Designing a minibinder against UPF0102 protein E3J37_03805

The target is the bacterial UPF0102 protein E3J37_03805.

Target sequence: MRRRQIGEWGEAVALRHLESKGYRIRARNWRTPEGEVDIVAQDVDTIVFVEVKARTTRNFGWPEESITSAKRRRLQRVAWAYLEAHEMLDTMWRIDVIAIDRSSSGTVERLEHYVDAVDGEPGIL

Starting binder sequence: MTRRERRERHLRNAASRARQMRQLLEVYGEDPDGLDPATIRAVLRILRITARAFAEHLEKAAAE

Structure prediction before any mutation:
Amino acid sequence: MRRRQIGEWGEAVALRHLESKGYRIRARNWRTPEGEVDIVAQDVDTIVFVEVKARTTRNFGWPEESITSAKRRRLQRVAWAYLEAHEMLDTMWRIDVIAIDRSSSGTVERLEHYVDAVDGEPGIL
Amino acid sequence: MTRRERRERHLRNAASRARQMRQLLEVYGEDPDGLDPATIRAVLRILRITARAFAEHLEKAAAE
Repeated sequence: MRRRQIGEWGEAVALRHLESKGYRIRARNWRTPEGEVDIVAQDVDTIVFVEVKARTTRNFGWPEESITSAKRRRLQRVAWAYLEAHEMLDTMWRIDVIAIDRSSSGTVERLEHYVDAVDGEPGIL
Repeated sequence: MTRRERRERHLRNAASRARQMRQLLEVYGEDPDGLDPATIRAVLRILRITARAFAEHLEKAAAE
């Protein structure tokens, strides 16, 4: 399975998850010169920037703890660029990570949604 | 929502804004000589707006 195909699958899974939780999807694959973010969503009054990590191999330690400092900083720059472009700098916002394990049969084996994952605690409640 | 719950919400929002300001400075403050003037202006604008929001959340919490 090619990395592009698993990434597209993971994004679709994450979108369904977010919509099932009542989030409104604002953008997909938002790109700036600073980088890109997979999904921009809205949770009530909060703008949520979502990084999706999907893989077909499990049991090697899941990488939500291993988001590099460089990737984290890139996501923050992308978030500020989005908020500035939409005149939303005074709006509450956060960065989430959704980690997904895909089974060999193509089903979702595990989905973890880490709320406020950059410099914050993973998922609560 | 009770007065205590409103105050706690305002304090949580203020804490989030403080964290966002710290993160902004961590991202852009490590190599300030590498920033072009347009980036510096954007960072200062973001910092000003975020700091204003932080102060407003604290004022609302104190008013509860």

Every structure and binding outcome described here is a computational prediction, not a measurement.

Variant 1. R17L, when placed in the starting binder, favorably shifts predicted binding to the target. In binder helix 1, the arginine hydrogen-bonds to the backbone of target D90 and T91 and rests against target M92. Leucine gives up the hydrogen bonds but keeps the methionine contact, which suggests that a compact nonpolar side chain suits this spot. Elsewhere, binder R9 gains a salt bridge with target D45 and binder A53 meets target D90, while binder Q23 loses its packing against target Q76. This variant becomes the baseline, the design on which further replacements are made.

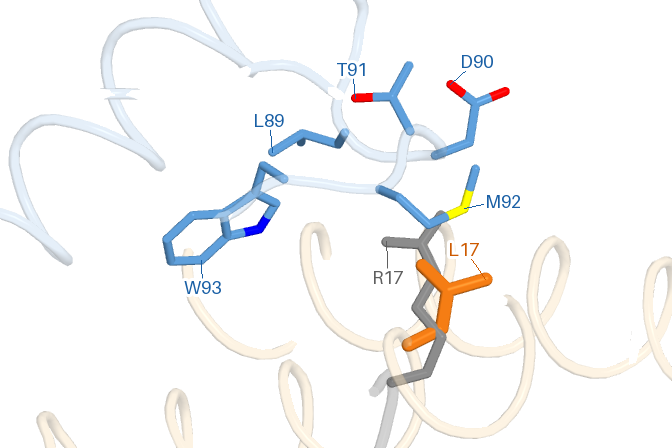
R17L beside target D90, T91 and M92, with the old side chain in gray, the new one in orange and target residues in blue. Here and below, any dashes link polar atoms that lie close in one sampled model; the description keeps to bonds found in a majority of the models.

Variant 2. With I49M, binding to the target drops, per the model. The isoleucine in binder helix 2 lies against target L89 and D90, whereas the methionine variant cannot be placed reliably on the target. A flexible, unbranched chain may fit this patch less well than isoleucine does, although there are no new contacts to confirm this. The baseline keeps I49.

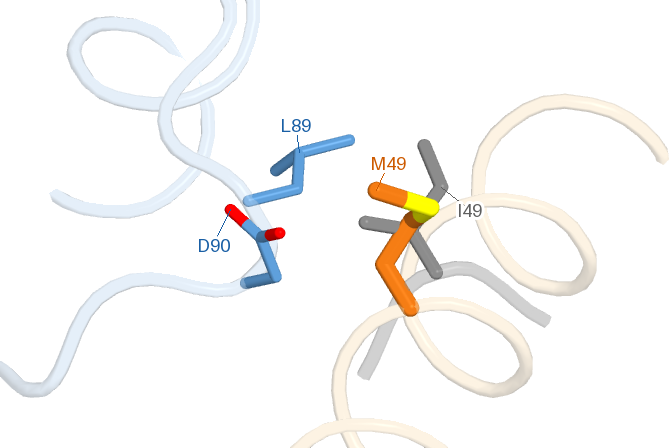
I49M, shown with target L89 and D90.

Variant 3. I49V is predicted to be roughly neutral for binding, relative to the baseline. Valine retains the branched shape of isoleucine with one carbon fewer, and it still reaches target L89 and D90. In this design the shorter side chain appears adequate, but it offers no advantage and is not carried forward.

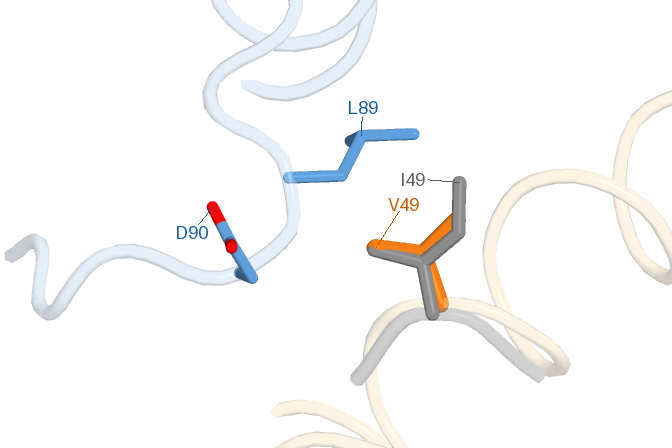
I49V next to target L89 and D90.

Variant 4. Adding T50I to the binder should make little difference to predicted binding. Threonine and isoleucine alike only graze target L89 from helix 2, so the added nonpolar surface probably finds little to cover. Binder Q23 gains contact with target W80 and binder E30 forms a salt bridge with target R73, but binder Q20 loses its hydrogen bond to the backbone of target W93. T50 stays.

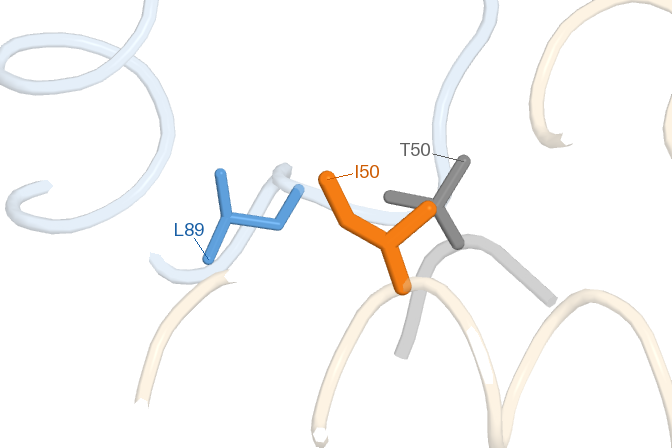
T50I and target L89.

Variant 5. Swap in Y28F and the design ends up a weaker binder in the prediction. The tyrosine in helix 1 leans against target R77 and W80. Phenylalanine preserves the ring and removes only the hydroxyl, yet no dependable bound arrangement emerges. The polar tip may suit the surroundings of the target arginine, but the baseline shows no hydrogen bond that would explain the loss. Y28 is retained.

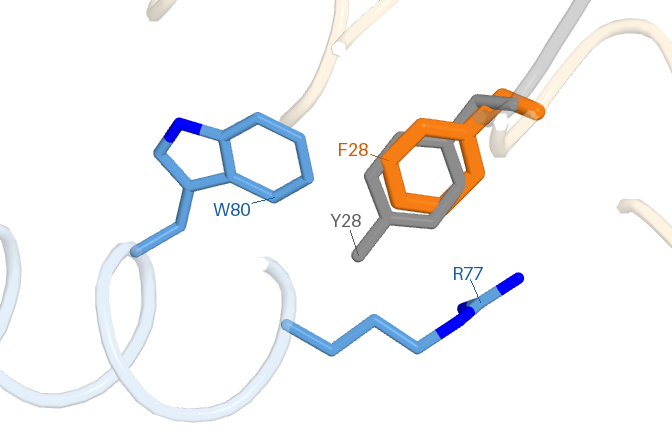
Y28F alongside target R77 and W80.

Variant 6. Introducing V27F is expected to lower binding to the target. The valine in helix 1 sits against R73, R77 and W80, along one face of a target helix. Phenylalanine touches the same residues, and binder E30 even gains a salt bridge with target R73, so the contacts do not account for the decline. The ring may be too bulky for a comfortable fit between the helices. The baseline keeps valine.

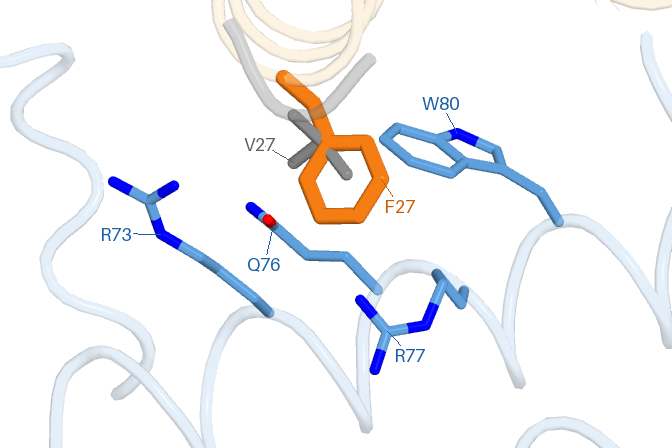
V27F with target R73, Q76, R77 and W80.

Variant 7. L24S, when placed in the baseline, shifts predicted binding very unfavorably. The leucine in helix 1 lies against the indole ring of target W80, and with serine the model finds no convincing complex. Serine is short and polar, so it presumably cannot supply the hydrocarbon surface that shields this large ring from water. The replacement is discarded.

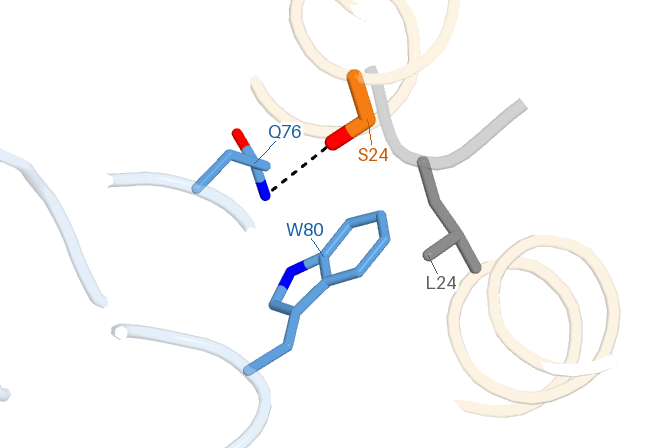
L24S near target Q76 and W80.

Variant 8. With A42R, binding to the target rises sharply, per the model. The alanine in helix 2 makes no consistent contact with the target. Arginine is long enough to lie along target E84 and form a salt bridge with its carboxylate, and this pairing of reach and complementary charge probably explains the gain. Binder Q23 also picks up contact with target W80, while binder V27 loses contact with target R73. The baseline is now R17L+A42R.

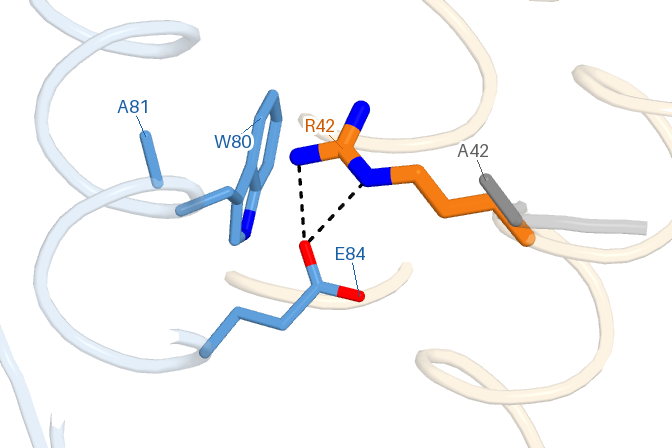
A42R, shown with target W80, A81 and E84.

Variant 9. V27I is predicted to be highly detrimental to binding, relative to the new baseline. Here the valine touches target Q76, R77 and W80, and isoleucine trades R77 for R73. Binder Q23 and Y28 both lose contact with target W80, and binder T50 loses a hydrogen bond to the backbone of target L89. Together with V27F, this suggests a tight space in which even one extra carbon disturbs the neighbors. V27 remains.

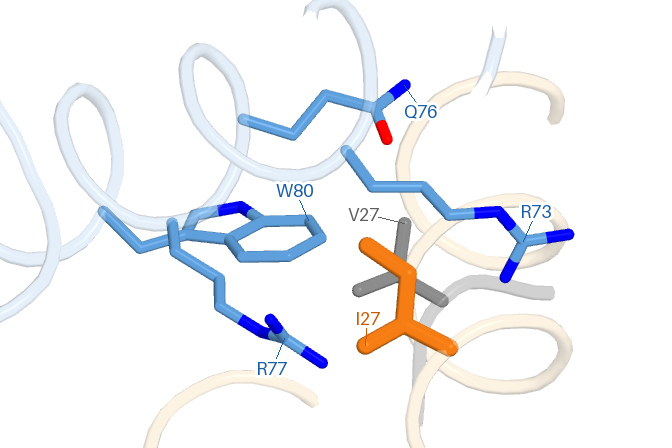
V27I beside target R73, Q76, R77 and W80.

Variant 10. Adding I49V to the binder, now alongside R42, should make computed binding weaker. Valine again meets target L89 and D90, and the losses appear elsewhere. Binder Q23 gives up its hydrogen bond to target Q76, binder R42 its close packing with target E84, and binder T50 its hydrogen bond to the backbone of target L89. The same replacement is neutral in variant 3, so its effect seems to depend on the surrounding interface. The baseline is unchanged.

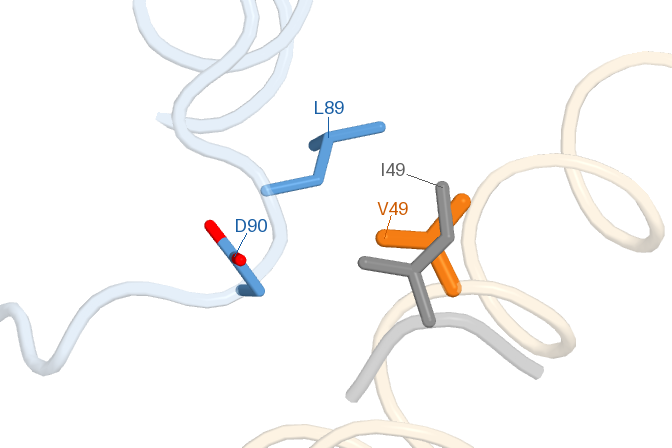
I49V with target L89 and D90.

Variant 11. Swap in I46H and the design ends up a far weaker binder in the model. From helix 2, the isoleucine spans target W80 and L89, both hydrophobic. Histidine keeps the L89 contact but leaves W80, instead touching and hydrogen-bonding to target E84. The new polar interaction appears to be poor compensation for the lost fit against the tryptophan. I46 is kept.

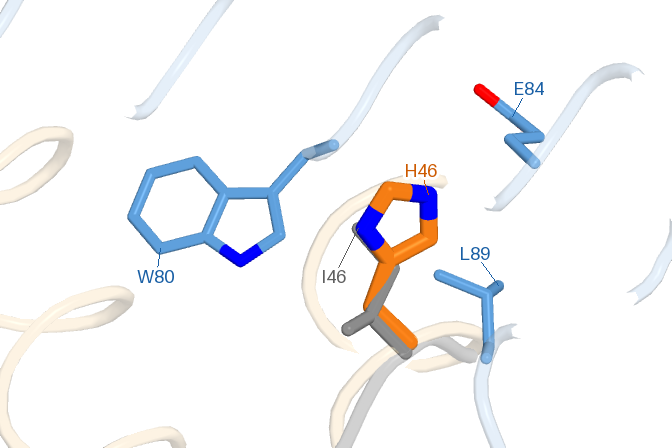
I46H among target W80, E84 and L89.

Variant 12. Introducing A53L is expected to raise binding to the target. The alanine in helix 2 reaches only target D90, whereas leucine extends across both D90 and T91. Fuller coverage of this target loop is a plausible source of the benefit. Binder V27 also regains target R73, although binder Q23 loses contact with target W80 and binder T50 loses its hydrogen bond to the backbone of target L89. The baseline becomes R17L+A42R+A53L.

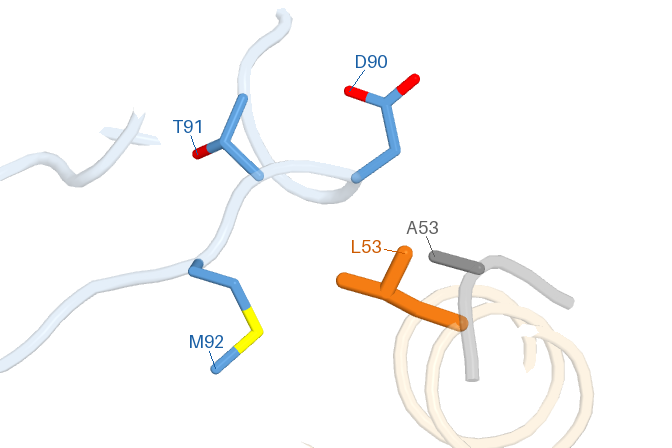
A53L next to target D90, T91 and M92.

Variant 13. I49V, when placed in this updated baseline, unfavorably shifts predicted binding. Both side chains touch target L89 and D90, and nothing changes elsewhere, so the contacts leave the result unexplained. Valine may simply fill the space less completely, a shortfall that seems to matter in the designs carrying R42. Isoleucine stays.

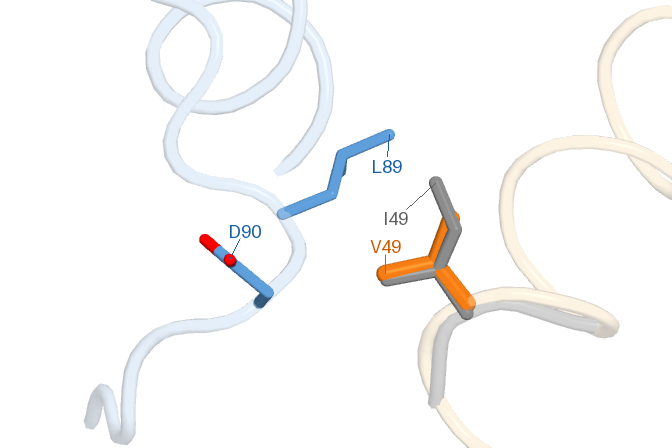
I49V alongside target L89 and D90.

Variant 14. With N13H, binding to the target drops steeply, per the model. The asparagine in helix 1 rests against target M92, and so does the histidine. Binder R19 gains a salt bridge with target D116, but binder L53 loses contact with target T91. The larger ring may alter how the binder sits on this loop, though these modest changes hardly explain so large a loss. The baseline keeps N13.

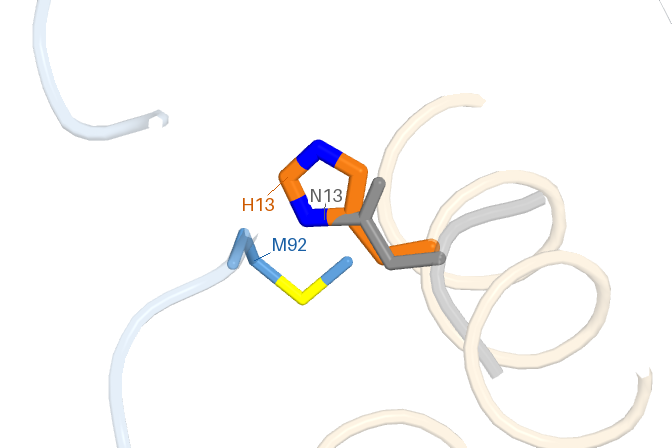
N13H and target M92.

Variant 15. L24R is predicted to be severely detrimental to binding, relative to the baseline. It puts a charged group where leucine meets target W80, and the binder no longer takes up a well-defined position. Because both small serine and long arginine fare badly here, the likely requirement is nonpolar bulk against the indole. L24 is retained.

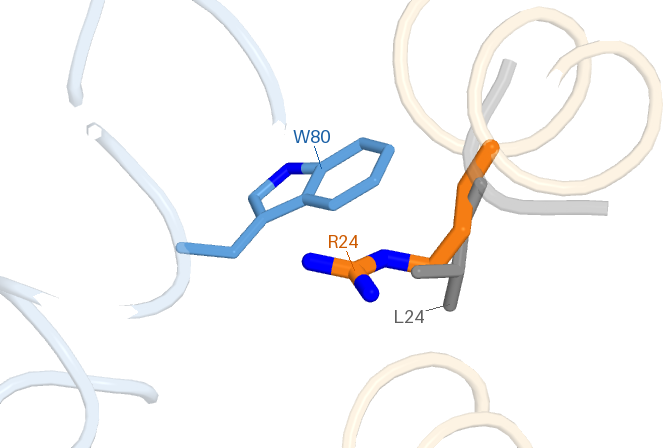
L24R beside target W80.

Variant 16. Adding I46L to the binder should make computed binding much weaker. Leucine still contacts target W80 and L89, but binder L53 loses target T91. Binder R19 and R22 gain salt bridges with target D116 and D119, respectively, without rescuing the variant. Since leucine and isoleucine differ only in where they branch, this result and I46H suggest that the site needs a particular shape as well as hydrophobicity. The replacement is not adopted.

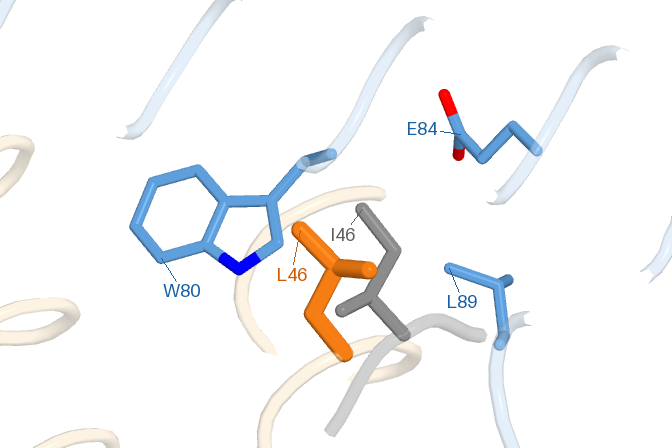
I46L, shown with target W80, E84 and L89.

Variant 17. Swap in S16W and the design ends up a much weaker binder in the prediction. The serine in helix 1 only brushes target M92 and D119, while tryptophan presses against target M92 and W93. In exchange, binder N13 and L17 both lose target M92, and binder Q20 loses its hydrogen bond to the backbone of target W93. The large ring appears to make its own contacts by displacing more useful ones. S16 stays.

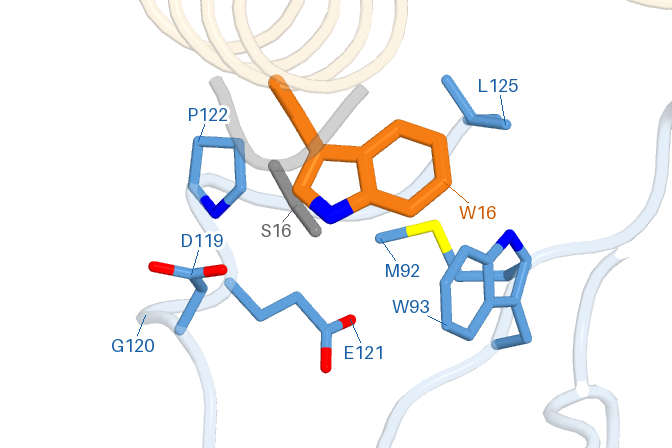
S16W with target residues including M92, W93 and D119.

Variant 18. Introducing N13F is expected to lower binding greatly. Asparagine contacts target M92, but the phenylalanine variant yields no trustworthy model of the complex. Aromatic rings often pair well with methionine, yet histidine and phenylalanine both do poorly at this position, which points to limited room. The baseline again keeps N13.

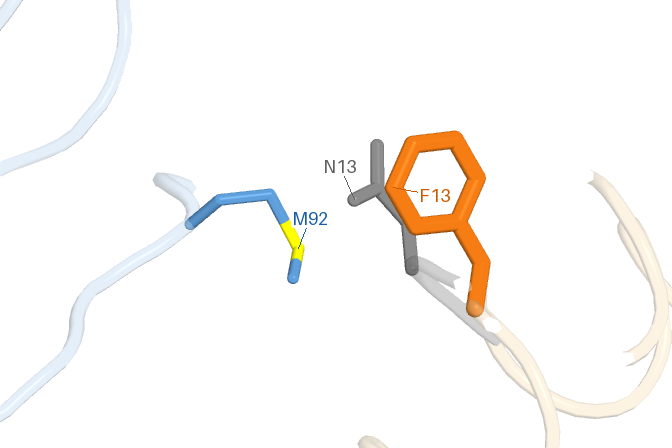
N13F near target M92.

Variant 19. Q20V, when placed in the baseline, causes a large unfavorable shift in predicted binding. The glutamine in helix 1 lies against target W93 and hydrogen-bonds to both its backbone and its side chain. Valine is shorter and has no side-chain donor or acceptor, and with it the placement of the binder becomes uncertain. The glutamine amide probably anchors the helix to this target strand. Q20 is kept.

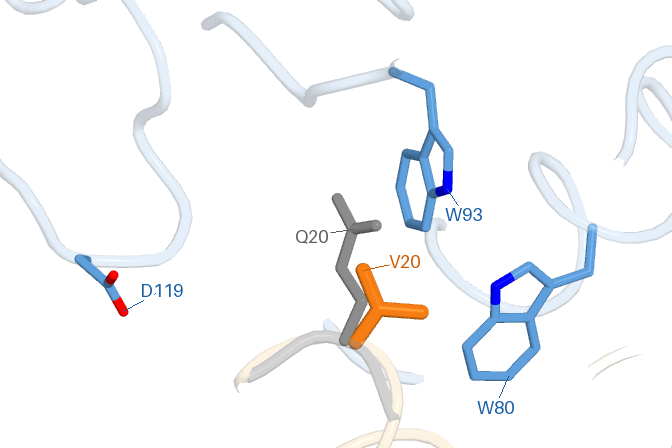
Q20V with target W80, W93 and D119.

The best design overall is R17L+A42R+A53L. It is predicted to bind far better than the starting binder, and its interface is modelled with confidence.

Final binder sequence: MTRRERRERHLRNAASLARQMRQLLEVYGEDPDGLDPATIRRVLRILRITARLFAEHLEKAAAE

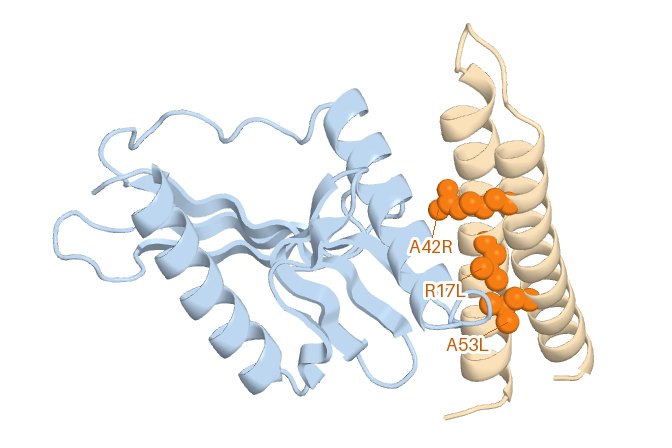
The whole final complex, with the target in pale blue, the binder in pale orange and the side chains of R17L+A42R+A53L as orange spheres.

The predictions favor a binder that surrounds target W80 with closely fitted side chains: leucine at binder position 24, valine at 27, tyrosine at 28 and isoleucine at 46. Along the target loop from L89 to M92, they favor aliphatic contacts from binder L17, I46, I49 and L53, together with a compact asparagine at 13.

Polar side chains are favored where the target offers a specific partner. Binder Q20 supplies hydrogen bonds to target W93, and binder Q23 to target Q76 and D119. Binder R42, the source of the largest predicted gain, forms salt bridges with target E34 and E84 in the final model, and binder R45 also pairs with E84. The roles of Q23 and R45 are inferred from contacts alone, since neither is replaced.

On the binder, the predictions argue against polar or charged replacements at 24 and 46, bulky rings at 13 and 16, side chains larger than valine at 27, and removal of the amide at 20 or the hydroxyl at 28. They also favor keeping isoleucine at 46 and 49 over similar nonpolar residues, because on this surface touching the same target residues is not enough to preserve predicted binding.